# Designing a minibinder for a HEPN domain, swap by swap

The target is a HEPN domain-containing protein from Chloroflexota.

Target sequence: MTTEEFEDWLRRAESNLHIARRGRGEGVFLEDLCFEAQQAAEKALKALLIHLSGDYPRVHAFTLLLERLQQHVAVPEPIREVVELSDYAVQIRYPGDYYPVSEEEYERALELAERVLRWVRSQTGQKREGP

Starting binder: SFVERLIRKARERLRRAGMASPRAIEIAERFIRYLFSDDDDLEVDEEEFEDIVELVMPEIFRLIRRAQ

The two are predicted to dock like this:
């Protein structure tokens, strides 16, 4: 188990969440912020897998990450709702697949990502960054 | 390859469900290629492959429905 690898993944997840939370503004598409939320959740789950088992599958599938996590810890049902974020990874990749994201969808995506990061911190004993 | 095999299985499942339009197939292929883009040398046995199919197909159906 490498503590440095876990911490690196978690720091990158935190950076994505920061962008998703604070990146609203003129000229910013909400779907881009939802993509950042998706990235934050994915990296946090991979960080937790490294912490628990020393490795993680090289996939982007929340369903596969959650299945692997379930072998080590109980995964609460509210965390499993993170699979909704998969929409934002696919839709951002190709401009022809664009559809507008509503304020409600953005707030949901952000909530899901925050929920996952909070859960991962609770499972690893990580203190919340001040304040 | 694993990805091509999974794509073929997904097309079959979409056809059986009556959802195999060209756009639905494109959505499924893009999603599968995205999910496994970091590991193009994945080896799985038959049981593991079927487990992955059962985990991935509900997401594919959801994405297709949302794209309607």
């Amino acid at each position: 188990m490498t503590t440095e690898e876990f911490e690196d993944w978690l720091r990158r997840a935190e950076s994505n969440l920061h962008i998703a939370r604070r990146g609203r503004g003129e000229g910013v598409f909400l779907e881009d912020l939802c993509f950042e939320a998706q990235q934050a959740a994915e990296k946090a789950l991979k960080a937790l897998l490294i912490h628990l088992s020393g490795d993680y599958p090289r996939v982007h599938a929340f369903t596969l990450l959650l299945e692997r996590l379930q072998q080590h810890v109980a995964v609460p049902e509210p965390i499993r709702e993170v699979v909704e974020l998969s929409d934002y990874a696919v839709q951002i990749r190709y401009p022809g697949d664009y559809y507008p994201v509503s304020e409600e969808e953005y707030e949901r995506a952000l909530e899901l990502a925050e929920r996952v990061l909070r859960w991962v911190r609770s499972q690893t004993g990580q203190k919340r960054e001040g304040p | 390859s694993f990805v091509e095999r999974l794509i073929r299985k997904a097309r079959e499942r979409l056809r059986r469900a009556g959802m195999a339009s060209p756009r639905a197939i494109e959505i499924a292929e893009r999603f599968i290629r995205y999910l496994f883009s970091d590991d193009d040398d994945l080896e799985v046995d038959e049981e593991e492959f079927e487990d992955i199919v059962e985990l991935v197909m509900p997401e594919i159906f959801r994405l297709i429905r949302r794209a309607q």

Every structure and outcome here is a computed prediction, and none has been measured.

## Along binder helices 2 and 3

The first variant is R66K. In helix 3, the binder's Arg66 forms salt bridges with target Asp87 and Glu105 and a hydrogen bond with Tyr99. The swap is predicted to be harmless but no gain, so the starting binder remains the working design. Lysine loses Tyr99 and keeps the salt bridges, suggesting that positive charge is what matters here.

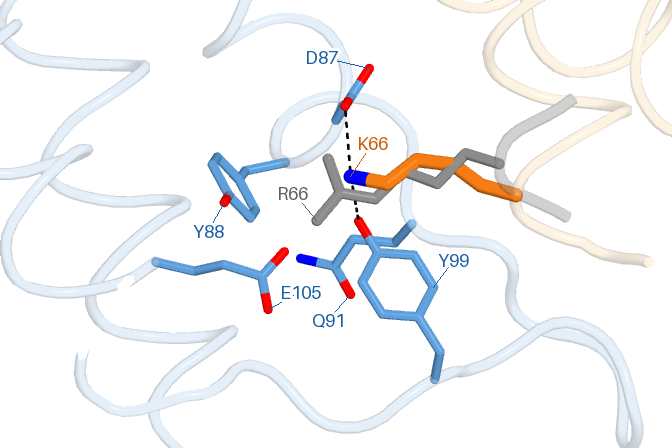
R66K near target Asp87, Tyr99 and Glu105, with the old side chain gray, the new one orange and target residues blue. Only one of the repeated predictions is pictured each time, with dashes for its possible hydrogen bonds; the text goes by what most predictions agree on, which may be fewer bonds.

I25L changes a helix 2 residue that has no lasting contact with the target. The calculation is indifferent, and Ile25 stays. Leucine makes no steady contact either, and although binder Arg66 stops resting against target Tyr99, that appears to cost little.

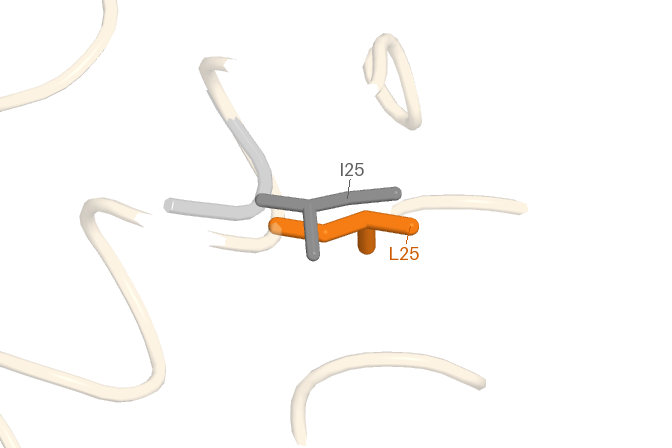
I25L, with no target residue close enough to draw.

## Around the target's His60 loop

R23I+D38Q alters separate sites: binder Arg23 forms a salt bridge with target Asp97, while binder Asp38 lies against target Arg58 and hydrogen-bonds to His60. The pair is strongly disfavored by the calculation and is dropped. No reliable bound arrangement emerges. Removing charges that complement the target may be the cause, but neither swap can be blamed alone.

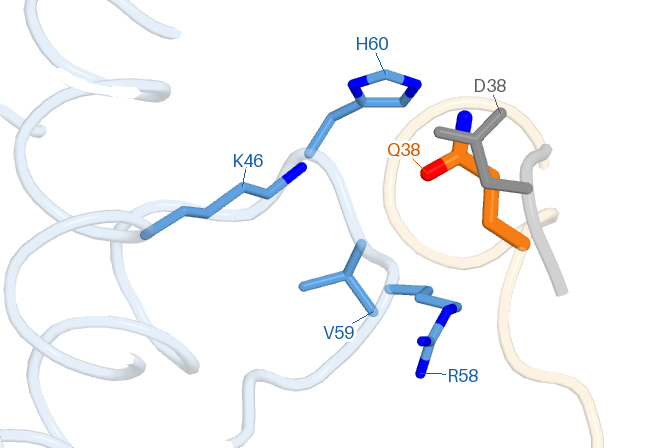
D38Q, part of R23I+D38Q, near target Arg58, Val59 and His60.

Next comes L35A+D39Y. Binder Leu35 touches target Ala61 and shares a backbone hydrogen bond with His60, while binder Asp39 only grazes target Arg58. This variant is predicted to bind more weakly and is set aside. Ala35 keeps the backbone bond but loses Ala61, and Tyr39 settles against Arg58 and Val59. Other contacts shift too, including loss of the bond from binder Asp38 to target His60. The lost contacts may outweigh the new ones.

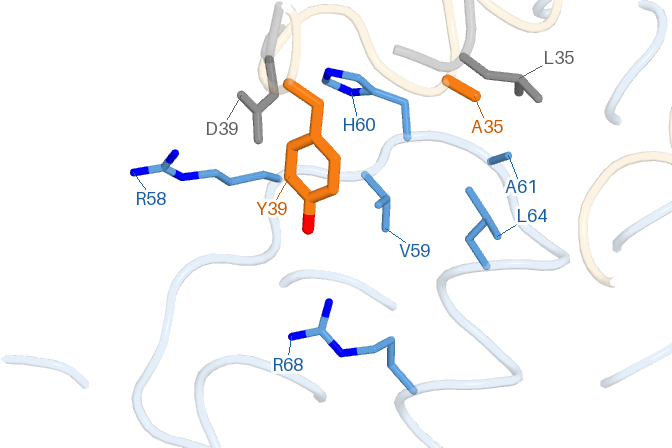
L35A+D39Y beside target Arg58, Val59, His60 and Ala61.

Y34E replaces a helix 2 tyrosine that nestles against target His60 and Ala89. It is computed to be highly unfavorable, so Tyr34 stays. The binder can no longer be placed with confidence. Glutamate probably cannot fill the space left by the ring, and its charge may be repelled by target Glu42 nearby.

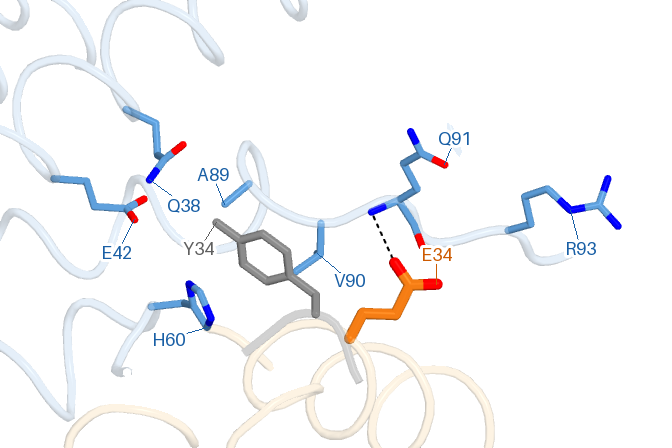
Y34E among target Glu42, His60, Ala89 and Arg93.

## Where helix 3 meets target Leu64 and Ser86

Binder Ile52 makes only glancing contact with target Leu64, and I52W puts a large aromatic ring there. The swap is predicted to be very harmful and is not kept. Tryptophan reaches target Val59 and Leu64, but binder Phe36 loses Leu64 and binder Phe31 loses target Ser86. The ring seems to win its contacts by crowding out existing ones.

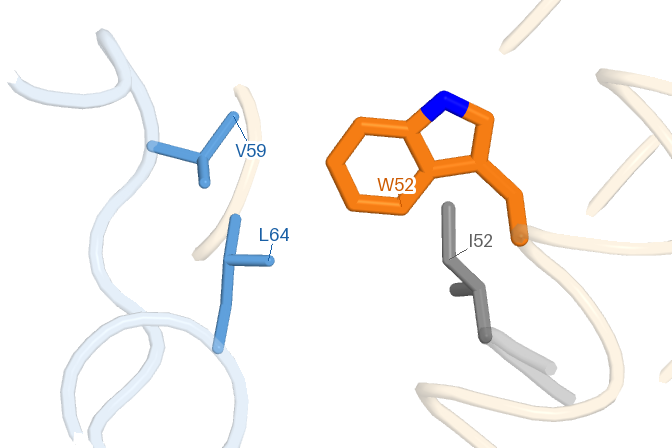
I52W next to target Val59 and Leu64.

E59L puts a hydrophobic side chain in place of binder Glu59, which lies against target Thr63 and Val83. The calculation disfavors it, and glutamate stays. Leucine merely brushes target Val83 and Ser86, while binder Ser37 and Asp38 lose their hydrogen bonds to target His60. With the hydroxyls of Thr63 and Ser86 close by, this spot probably suits a polar group.

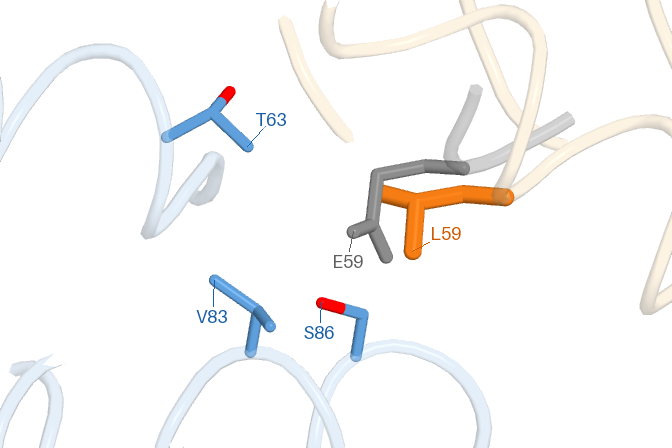
E59L near target Thr63, Val83 and Ser86.

A turn further along, L63V shortens a binder leucine that leans on target Asp87. This variant is predicted to bind more tightly and becomes the working design. Valine meets target Ser86 and Val90 instead. Along the same helix, Leu55 gains a backbone hydrogen bond to target Thr63, Val56 reaches target Leu64, and Glu59 reaches target Ala61. The smaller side chain plausibly lets the whole helix seat more closely.

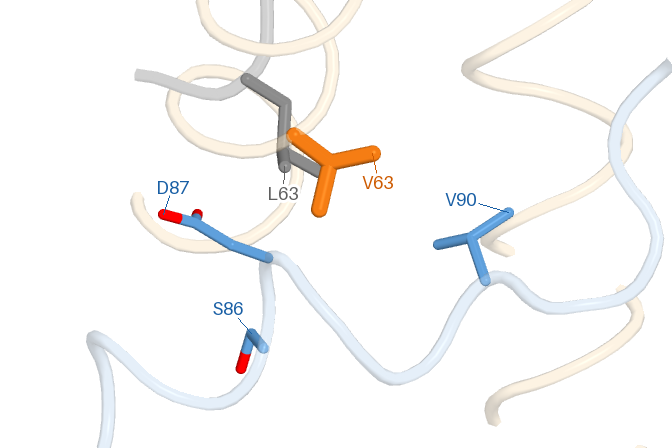
L63V beside target Ser86, Asp87 and Val90.

Binder Glu59 now hydrogen-bonds to the backbone of target Phe62 and Thr63, and to the side chains of Thr63 and Ser86. E59Q keeps its shape and removes its charge. The result is computed to be unfavorable, so Glu59 remains. Glutamine retains only the bond to Ser86. Together with E59L, this suggests that polarity is not enough: the site prefers a carboxylate, which readily accepts hydrogen bonds from backbone NH groups and hydroxyls.

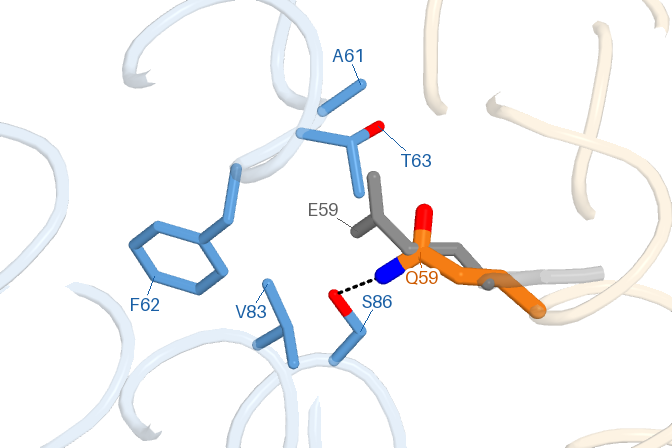
E59Q among target Ala61, Phe62, Thr63 and Ser86.

## Helix 2 and the loop that follows it

In E26T+R30N, binder Glu26 has no steady partner on the target, while binder Arg30 rests on target Tyr94. The pair is computed to be neutral and is not adopted. Neither new residue holds a contact, so the interaction with Tyr94 looks dispensable.

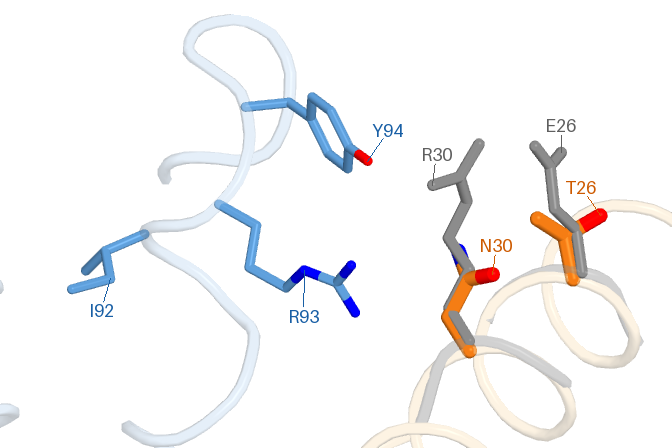
E26T+R30N, with target Ile92, Arg93 and Tyr94.

D39Y now comes alone, replacing the binder loop aspartate that skims target Arg58. It is favored by the calculation and joins L63V in the working design. Tyr39 lies against target Val59, and its backbone hydrogen-bonds to that of Arg58. The ring may hold the loops together so that their backbones can pair. This points to L35A as the likely liability in L35A+D39Y, although that variant also lacked Val63.

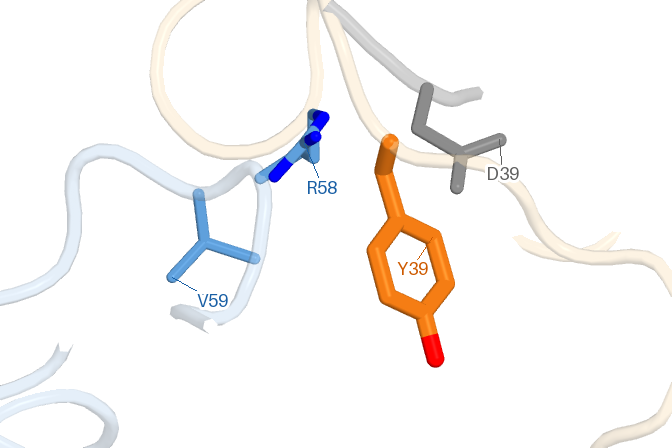
D39Y beside target Arg58 and Val59.

## The charged edges of the interface

R62N removes a helix 3 arginine that lies along target Glu84 and forms a salt bridge with Asp87. Binding is predicted to be weaker, and Arg62 is retained. Asparagine finds no steady partner, and binder Arg66 also loses its salt bridge to target Glu105. A short, neutral side chain probably lacks both the reach and the charge for this acidic patch.

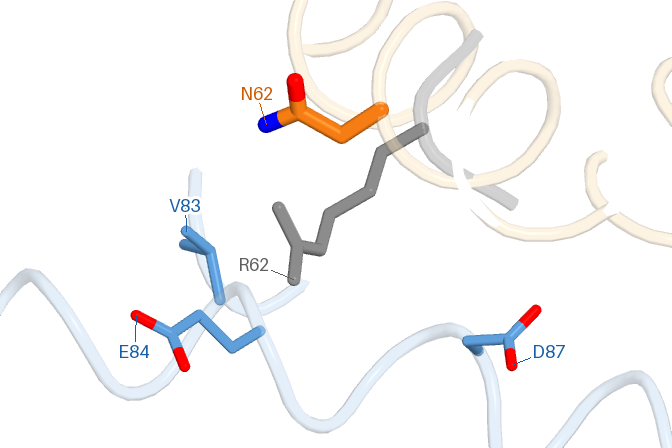
R62N near target Val83, Glu84 and Asp87.

R30M+Y39F changes binder Arg30, which now touches target Tyr94 and pairs with Asp97, along with binder Tyr39, which contacts target Arg58 and Val59. The calculation finds little difference, leaving the working design unchanged. Methionine just grazes target Val90, while phenylalanine reproduces the tyrosine's contacts. The ring at position 39 therefore seems to matter more than its hydroxyl.

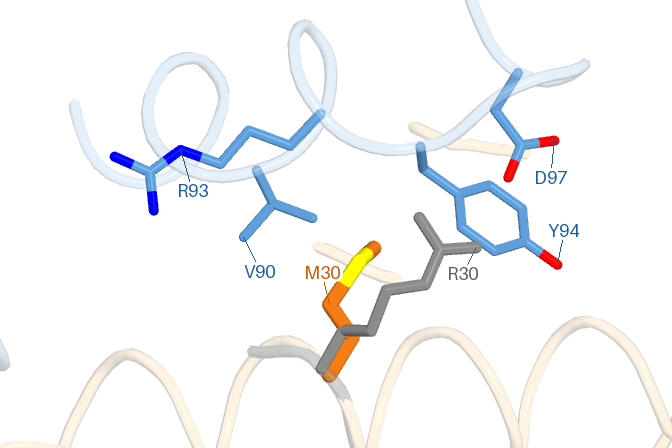
R30M, part of R30M+Y39F, near target Val90, Tyr94 and Asp97.

D38Y places another tyrosine in the binder loop, where Asp38 now only lightly contacts target Arg58 and His60. The variant is predicted to bind far more weakly and is discarded. Tyr38 presses against Arg58, but binder Tyr39 loses its backbone bond to that residue, and helix 3 loses contacts with target Phe62 and Leu64. The added bulk may pry the paired loops apart, and losing a negative charge near Arg58 could also contribute.

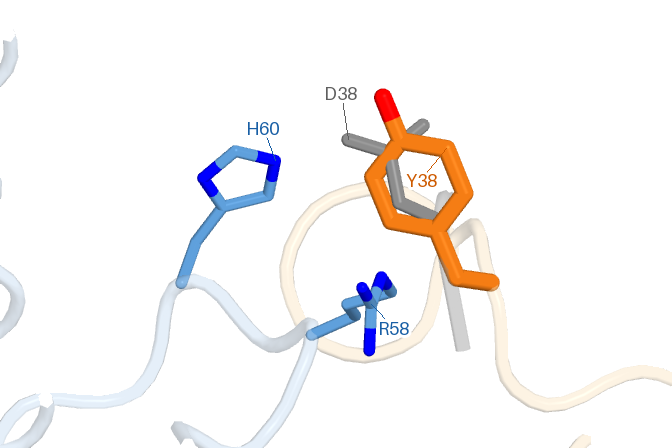
D38Y beside target Arg58 and His60.

R30K+V63I makes conservative swaps at binder Arg30, the partner of target Tyr94 and Asp97, and binder Val63, which sits on target Ser86. The calculation strongly disfavors the combination, and neither swap is kept. Lys30 loses the salt bridge and scarcely reaches Tyr94. Ile63 contacts target Asp87, as the original leucine did, and the backbone hydrogen bonds of binder Tyr39 and Leu55 disappear. Since position 30 tolerates other swaps, extra bulk at 63 is the likelier cause, though it is not tested alone.

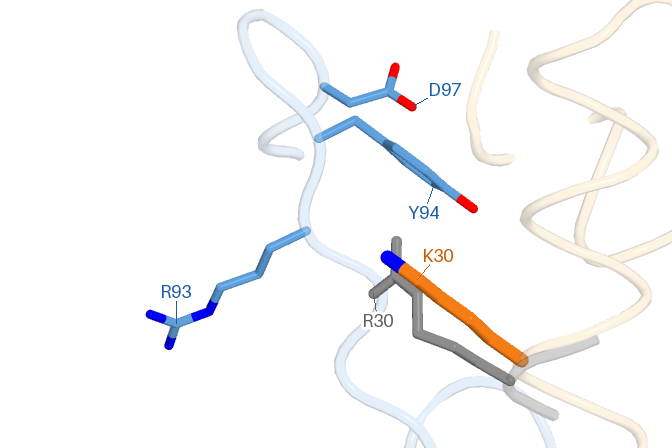
R30K, part of R30K+V63I, near target Arg93, Tyr94 and Asp97.

## Helix 3 and the loop before helix 2

A20G+P58I changes the binder's loop residue Ala20 and its helix 3 residue Pro58, neither in steady contact with the target. The pair is predicted to be helpful, and both swaps enter the working design. Gly20 makes no lasting contact, while Ile58 and nearby binder Leu55 now rest against target Thr63. That packing may explain the gain, and removing a proline may steady the helix, but a contribution from Gly20 cannot be excluded.

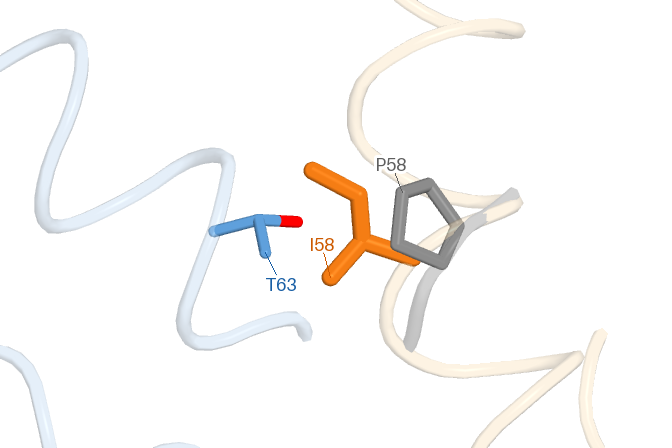
P58I, part of A20G+P58I, beside target Thr63.

## What this target wants from a binder

The best design carries A20G+D39Y+P58I+L63V. The calculation favors it strongly over the start and models its interface with confidence.

Final binder: SFVERLIRKARERLRRAGMGSPRAIEIAERFIRYLFSDYDDLEVDEEEFEDIVELVMIEIFRVIRRAQ

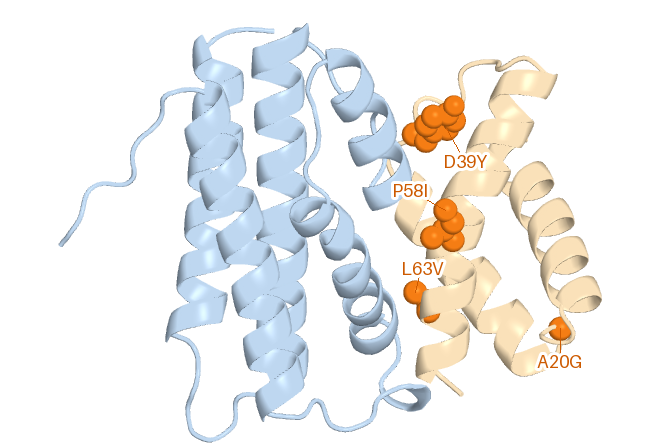
The whole final complex, with the target pale blue, the binder pale orange and side chains that differ from the start as orange spheres.

At the target's loop from Arg58 to Ala61, the predictions favor backbone hydrogen bonds supported by hydrophobic packing: binder Tyr34, probably Leu35, and an aromatic ring at 39. Binder Phe31 and Phe36, never varied, cover target Val90, Val59 and Leu64.

On helix 3, they favor glutamate at 59 for target Phe62, Thr63 and Ser86, a compact valine at 63, and isoleucine at 58, tested only alongside Gly20. The target's acidic patch around Asp87 is best met by arginine at 62 and arginine or lysine at 66. Binder positions 25, 26 and 30 appear more forgiving.

The predictions argue against bulky rings at binder positions 38 and 52, larger side chains at 63, glutamate at 34, neutral replacements at 59 or 62, and giving up Arg23 and Asp38 together. A new contact appears worthwhile only when the rest of the interface stays well seated.